Mutating a nanobody against KaiB

The target is the bacterial circadian clock protein KaiB: MRRKASAPRDRPRGEQKWDFRLYVAGQTARSIAAVQNLNRICEEYAAVGCKIRVIDVMKCPQVAAGEQIVALPTLVLRVPGGPSRRVIGDLSNTEKVLTGLRLRP

The starting binder is a nanobody, numbered sequentially along its chain, as is the target: QVQLVESGGGLVQAGGSLRLSCAASGFTENVLGMHWYRQAPGKEREWVAAIELTGNSTHYADSVKGRFTISRDNAKNTVYLQMNSLKPEDTAVYYCNVTTFELNAEIKRYWGQGTQVTVSS

Co-folded model of the target and the binder:
């Protein structure tokens, strides 16, 4: 029996690019921090890479309503064939982000 | 026009040191940070280190912690990777990457051409 030691066990199913939407309230220091933290997490942990779209709720509020966004910033991981996963905040705690999105065992 | 120019690679014996540079220019977008990656022959590209440009936060892959230090010179828009205690397994082409951000868009990543680091035993 072999174990894969090079990639986290909590990745989305298959070897897929992680597909993120990051909802923010304009371009503030908190919004920029969230984008920076997300990008760092992707660069460090996403073996196949990440798609990151940053969505300004202030200019597109209907998008936030459709995703039922109740606080900002909110990170949404889109999972093909399953429910999306989300984390609220500036994403400064990498372990909480990875655990909350089930990208760790 | 966006330009990323890496330099500082070369041949060094195990235990030695090298300092890589990445000079970045021509960006009109918000720059989030600069990263170093490396790729050894026949292997996938791996992330090595990051520096966040709106703070002084630095981050390292476990394989290089304590040996590599990333830093920047704000006046020259240049990021450095000081590599100490080099091992043969550090042999790779080292790439600079810059990530930019605009609201309501996908983030963009820009890559340099790379600089070769060869560590002989």
């Amino acid at each position: 029996m072999r174990r894969k030691a090079s990639a986290p066990r909590d990745r989305p199913r298959g070897e897929q690019k992680w597909d993120f939407r990051l909802y923010v309230a304009g371009q503030t220091a908190r919004s920029i921090a969230a984008v920076q933290n997300l990008n760092r997490i992707c660069e460090e942990y996403a073996a196949v890479g990440c798609k990151i779209r940053v969505i300004d709720v202030m200019k597109c509020p209907q998008v936030a309503a459709g995703e039922q966004i109740v606080a900002l910033p909110t990170l949404v991981l889109r999972v093909p064939g399953g429910p999306s996963r989300r984390v609220i905040g500036d994403l400064s705690n990498t372990e909480k982000v990875l655990t909350g999105l089930r990208l760790r065992p | 026009q966006v330009q990323l120019v890496e330099s500082g690679g070369g041949l060094v014996q195990a235990g030695g040191s090298l300092r890589l540079s990445c000079a970045a220019s021509g960006f009109t977008e918000n720059v989030l940070g600069m990263h170093w990656y490396r790729q050894a022959p026949g292997k996938e590209r791996e992330w090595v280190a990051a520096i966040e440009l709106t703070g002084n936060s630095t981050h390292y892959a476990d394989s290089v912690k304590g040996r590599f230090t990333i830093s920047r010179d704000n006046a020259k828009n240049t990021v450095y990777l000081q590599m100490n205690s080099l091992k043969p397994e550090d042999t790779a082409v080292y790439y600079c990457n810059v990530t930019t951000f605009e609201l309501n868009a996908e983030i963009k990543r820009y890559w340099g051409q790379g600089t070769q680091v060869t560590v002989s035993s």

Every structure here is computed, and every verdict on binding is a prediction from a modelled interface rather than a measurement.

1. What does N30H+L32F+E106Q do to the starting design? Predicted affinity decreases. In CDR1, H30 loses the hydrogen bond that N30 makes to target Q27. F32 still rests against target V35 and Q36 and now reaches N39, but gives up a backbone hydrogen bond to Q36. In CDR3, neutral Q106 cannot keep the glutamate's salt bridge to target K51 and lies against I52 instead. Any of these losses could contribute, and the starting design stays.

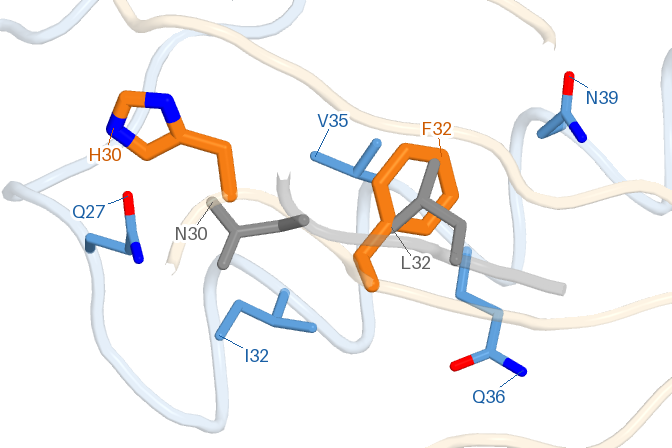
L32F and N30H near target Q27, V35, Q36 and N39, with old side chains gray, new ones orange and target residues blue. In every panel, a dashed line is a polar contact in that particular model; the text follows the consensus of the predictions, so the two can differ.

2. How does I107K in CDR3 fare? It underperforms badly in silico, with no reliable placement on the target. The original I107 lies against target N39 and I52, and its backbone hydrogen bonds to that of I52, on a strand. Lysine probably brings a charge into a spot suited to a hydrocarbon side chain.

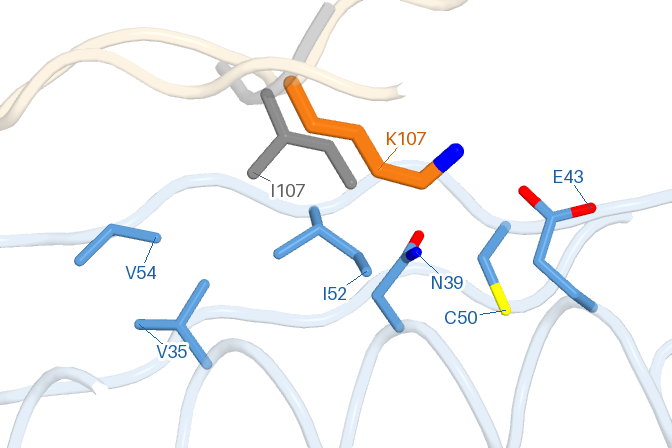
I107K with target V35, N39, E43 and I52.

3. What comes of L53I in CDR2? Predicted affinity is essentially unchanged. Leucine and isoleucine both only graze target Q36, so moving the side chain's branch point alters little at the interface. The starting design remains the best design so far.

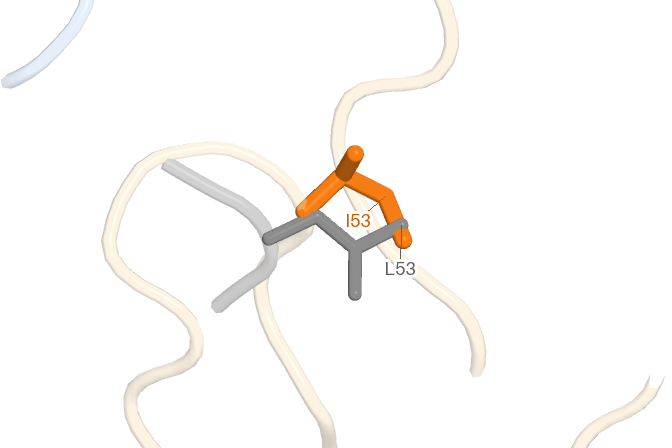
L53I, with no target residue close enough to be drawn.

4. What happens with L32Y+H59Y? The binder is predicted to bind far more weakly, and its position on the target becomes uncertain. Before the change, L32 in CDR1 sits against V35 and Q36 of a target helix, while H59 in CDR2 leans on target R40. Tyrosine is bulkier than either and may not fit, but this trial cannot say which site is responsible.

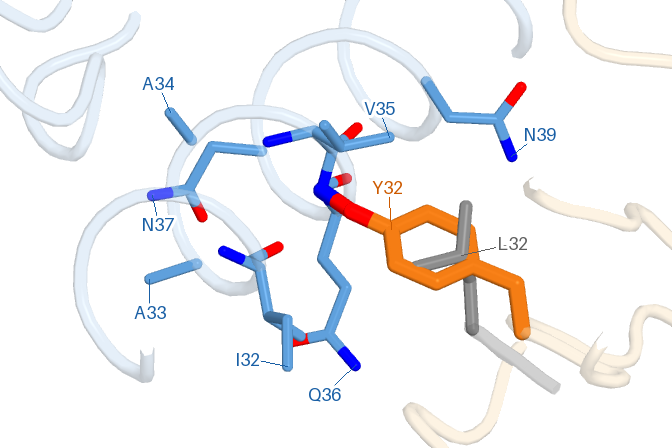
L32Y beside target I32, V35, Q36 and N39.

5. Where does N30T+E102G+E106D lead? It is predicted to destabilize the complex. T30 loses the hydrogen bond to target Q27, although G102 in CDR3 makes one through its backbone. D106 keeps the negative charge but holds no lasting contact, perhaps because aspartate is too short to reach target K51. Nearby contacts rearrange too, with binder L103 leaving target G26 and gaining a backbone hydrogen bond to K59, so no single cause stands out.

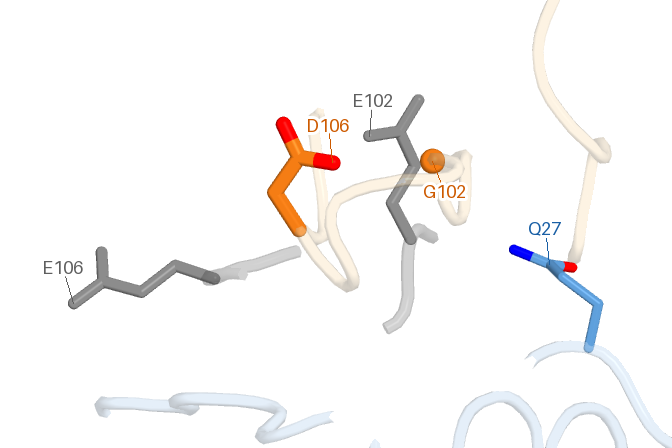
E106D and E102G with target Q27, the old binder laid onto the new pose.

6. What is the effect of N104A in CDR3? The mutant is predicted to bind more weakly. A104 preserves the backbone pairing with target V54 and adds a backbone hydrogen bond to R53. However, a methyl group cannot replace the hydrogen bond from the asparagine side chain to the backbone of target D56, which suggests that this bond helps anchor the loop.

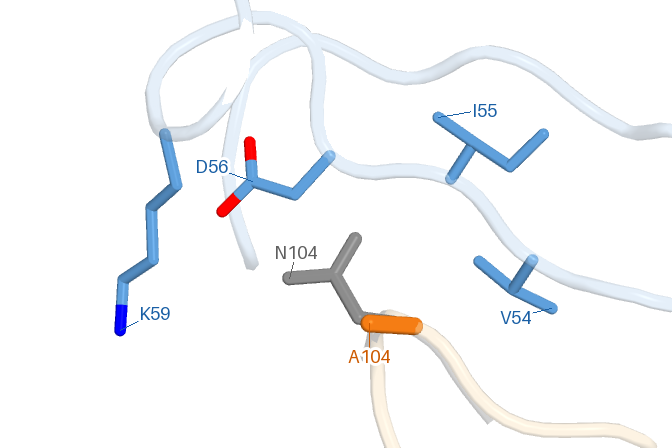
N104A alongside target V54, I55, D56 and K59.

7. How does N30V+E102R compare with the starting design? The two perform about equally in silico. V30 gives up the hydrogen bond to target Q27, and binder position 102 only brushes target V54 whether its charge is negative or positive. Unless opposing effects cancel, neither that bond nor that charge matters much. The pair is not kept.

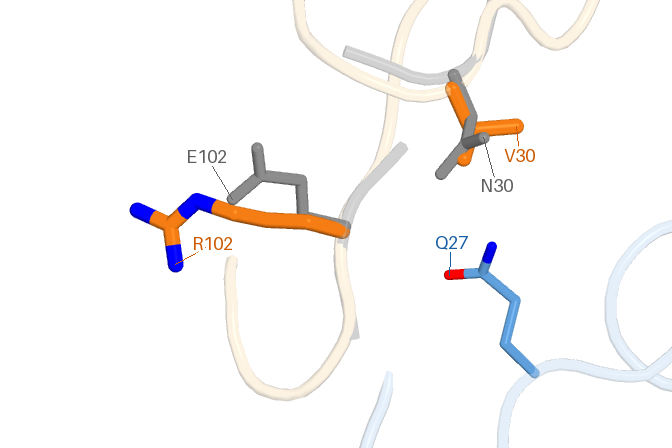
N30V and E102R with target Q27.

8. What does G33S+T99V+I107V bring? Predicted affinity increases, making this the best design so far. S33 in CDR1 comes just within reach of target N39, where glycine had no lasting contact. V99 in CDR3 loses threonine's hydrogen bond to N39 and only skims N39 and E43. V107 also lets go of N39 but keeps both its side-chain contact and its backbone pairing with target I52. Smaller bulk at 107 might ease the fit, but the contacts do not explain the gain, and all three mutations carry forward together.

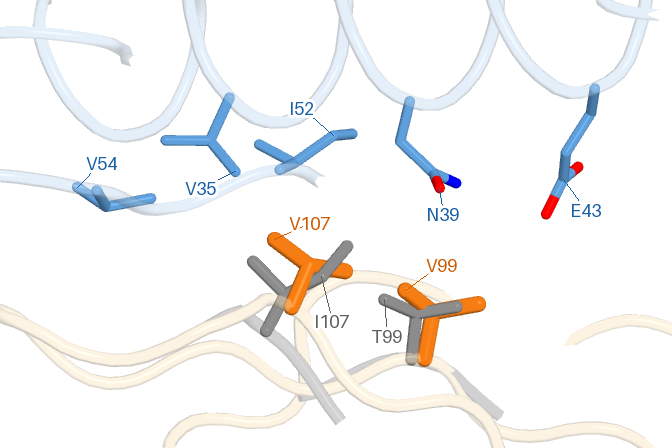
I107V and T99V among target V35, N39, E43, I52 and V54.

9. What follows from N104V in this new background? Predicted affinity decreases sharply, and the model finds no dependable binding arrangement. Binder N104 hydrogen bonds to target R53 and V54 through its backbone and to D56 through its side chain. Valine, like alanine, lacks the polar group for the D56 bond, and its branching close to the backbone may also crowd the pairing with the strand.

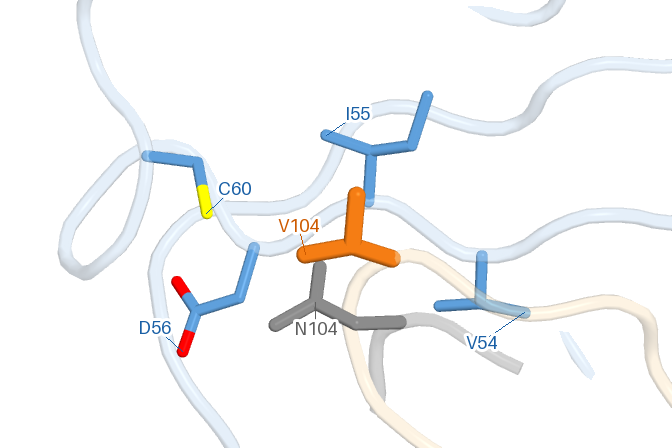
N104V next to target V54, I55, D56 and C60.

10. How does the complex respond to H59D+L103N+V107F? These mutations are predicted to destabilize it severely, leaving no trustworthy model of the contacts. Binder H59 has only a glancing contact with target R40 to lose, whereas L103 covers target G26, Q27 and D56, and V107 fits against I52. A polar residue at 103 or a large ring at 107 could plausibly disrupt CDR3, though neither is tested alone.

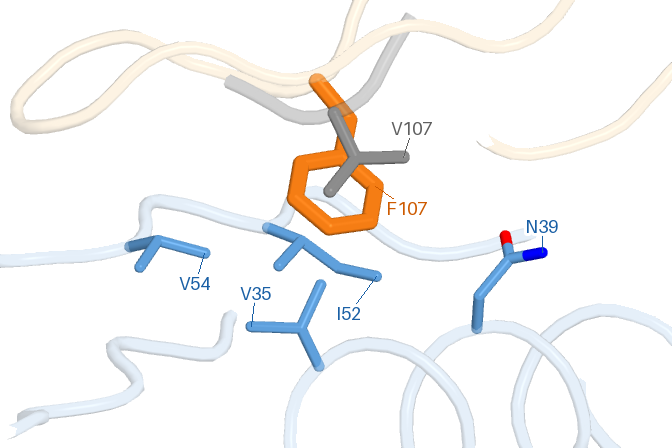
V107F with target V35, N39, I52 and V54.

11. What is the result of N30V+L53V? The binder is predicted to bind more tightly and becomes the best design so far. V30 drops the hydrogen bond to target Q27, and V53 remains at the fringe of target Q36. The gains appear next door, where binder E52 and the backbone of T54 now hydrogen bond to Q36, while binder L32 loses its backbone bond to it. The smaller V53 may let CDR2 settle against the helix. N30V brought no gain alongside E102R, but the background differs, so the credit stays with the pair.

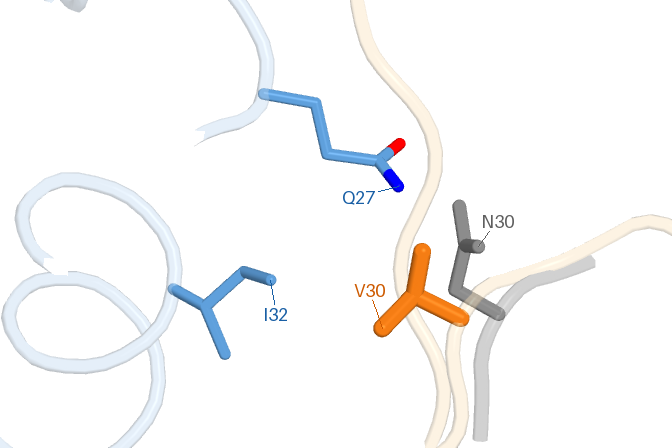
N30V near target Q27 and I32.

12. What does A105G in CDR3 change? Predicted affinity stays about level. Both residues pair with target V54 through the backbone, so the methyl group seems dispensable. Binder T54 loses its backbone hydrogen bond to target Q36 without an evident cost. A105 is retained.

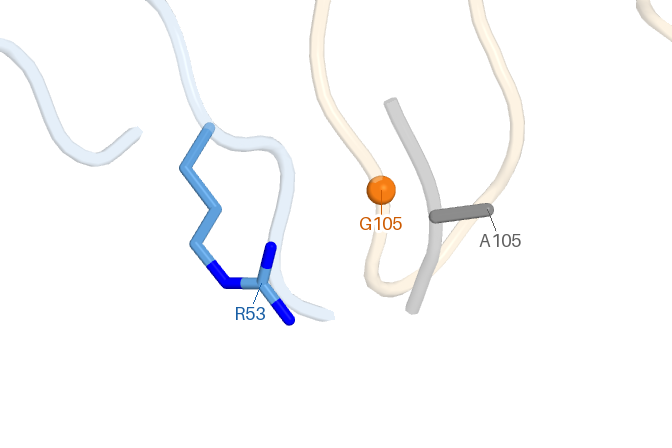
A105G beside target R53.

13. How does N104H+E106R turn out? It underperforms the best design so far by a wide margin in silico. H104 keeps the backbone pairing with target V54 and lies against I55, D56 and C60, but loses the hydrogen bonds to R53 and D56. R106 forfeits the salt bridge to target K51 and makes only faint contact with K51, I52 and R53. Repulsion is a likely contributor, since its positive charge faces two basic residues, although the change at 104 could matter as much.

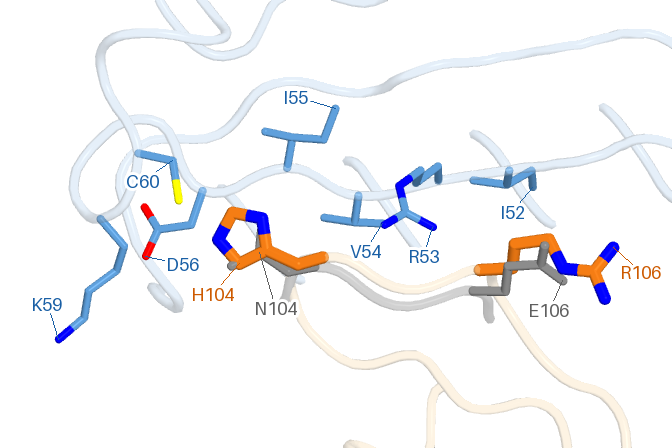
N104H and E106R along target I52, R53, V54, I55 and D56.

14. What happens with T54S in CDR2? The complex is predicted to be about as stable as before. Serine keeps the hydroxyl and drops a methyl group, and the backbone hydrogen bond to target Q36 fades to a light touch. As with A105G, losing that bond seems to cost little. Binder T54 stays.

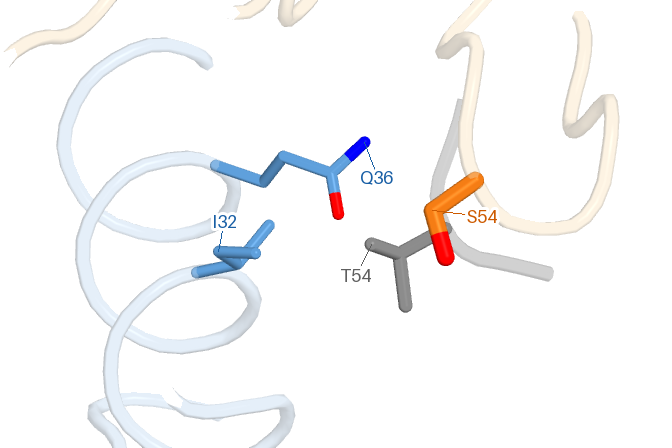
T54S near target I32 and Q36.

15. What is the outcome of R109N in CDR3? It outperforms the best design so far in silico and takes its place. R109 has a hydrogen bond to target N39 and a salt bridge to E43, while N109 makes no lasting contact. Elsewhere, binder V30 gains contact with target I32, and binder E52 loses its hydrogen bond to Q36. These changes do not readily explain the improvement. One possibility is that fitting the long, charged arginine against the helix costs more than its bonds return.

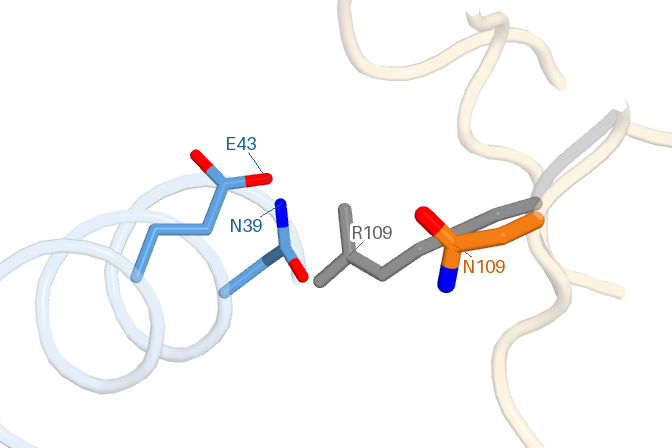
R109N with target N39 and E43.

16. Where does H59Y+L103V leave the design? It is predicted to bind more weakly. Y59 makes fuller contact with target R40 than histidine does and also reaches M1. The shorter V103 keeps target D56 but no longer covers G26 and Q27 in the neighboring loop. That lost coverage may outweigh whatever tyrosine adds, though the two effects are not separated. Neither mutation is kept.

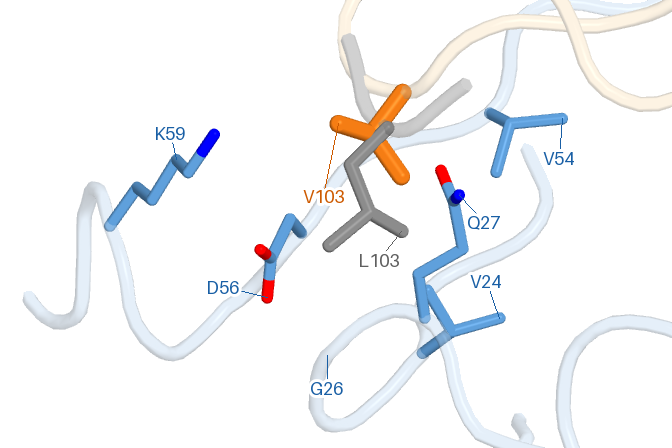
L103V with target G26, Q27, V54 and D56.

17. What comes of H35L+E106P+V107I? Predicted affinity decreases steeply. L35 in CDR1 cannot make histidine's hydrogen bond to target E43. P106 loses the salt bridge to target K51, and binder A105 loses its backbone pairing with target V54, plausibly because proline's rigid ring distorts the chain. I107 keeps the same contacts with target I52 as valine, making it the least obvious suspect.

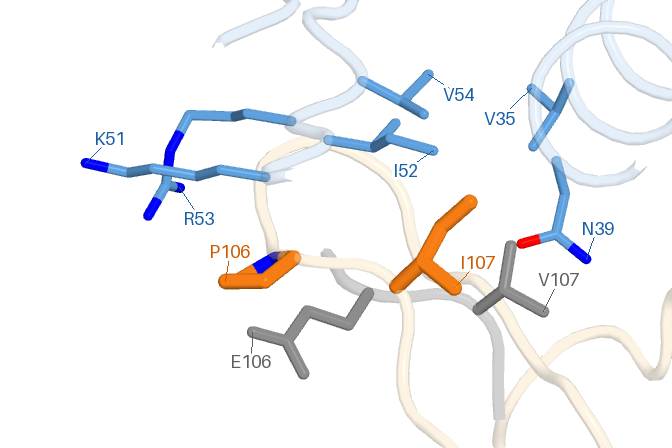
V107I and E106P along target K51, I52, R53 and V54.

18. How does S33N+T54S fare? The pair is predicted to destabilize the complex and is not kept. N33 forms hydrogen bonds to target Q36 and E43, where serine only skims N39 and E43, while binder S54 loses contact with Q36. Since T54S alone was neutral in an earlier background, suspicion falls on the larger N33, although its new bonds do not reveal why.

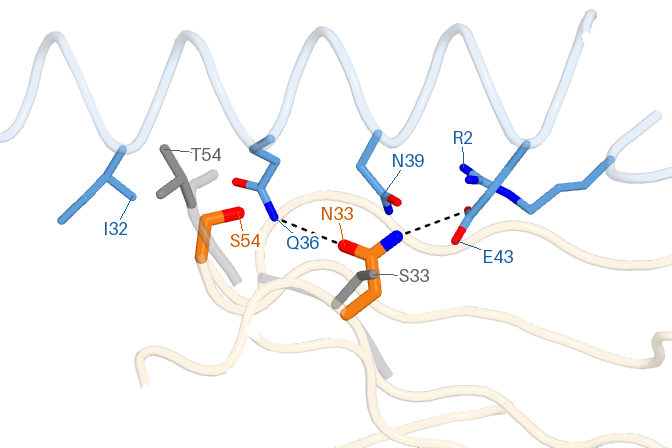
S33N and T54S with target I32, Q36, N39 and E43.

The best design overall comes from trial 15. It carries N30V+G33S+L53V+T99V+I107V+R109N, has a confidently modelled interface and is predicted to bind far more tightly than the starting design.

Its sequence is: QVQLVESGGGLVQAGGSLRLSCAASGFTEVVLSMHWYRQAPGKEREWVAAIEVTGNSTHYADSVKGRFTISRDNAKNTVYLQMNSLKPEDTAVYYCNVVTFELNAEVKNYWGQGTQVTVSS

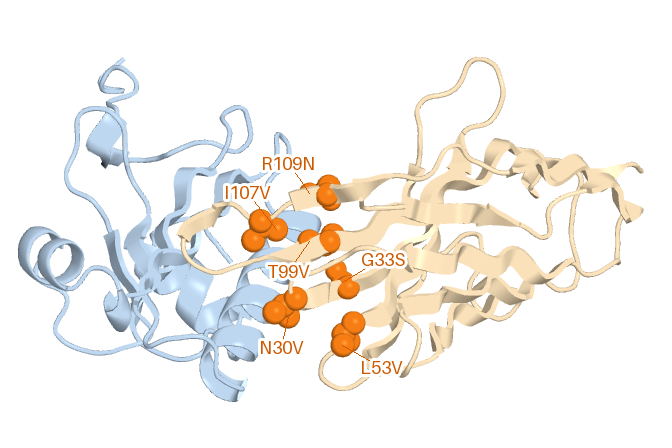
The whole final complex, with the target pale blue, the binder pale orange and the side chains that differ from the start shown as orange spheres.

What does KaiB want from a binder? The predictions favor a CDR3 that runs along the target strand from K51 to D56, with binder positions 104, 105 and 107 pairing backbone to backbone with target V54 and I52. On the binder, they favor asparagine at 104 to bond to the D56 backbone and a compact aliphatic residue at 107, while alanine or glycine serves at 105. Glutamate at 106 reaches target K51 and leucine at 103 covers target G26 and Q27. Every replacement of these two fares worse in silico, though always in company with other mutations.

Along the target helix, the favored design sets hydrophobic V30, L32 and F101 against the patch around target I32 and V35. Binder H35 hydrogen bonds to target E43, and binder E52 forms a salt bridge with target R40. Small residues at binder positions 33, 53 and 99 accompany the predicted gains, and asparagine is preferred to arginine at 109.

The predictions argue against lysine at binder position 107 and alanine or valine at 104 and, less directly, against aromatic rings at 32 or 107 and a positive charge or proline at 106. Extra polar contacts are no guarantee, since the design is predicted to improve while giving up side-chain bonds to target Q27, N39 and E43.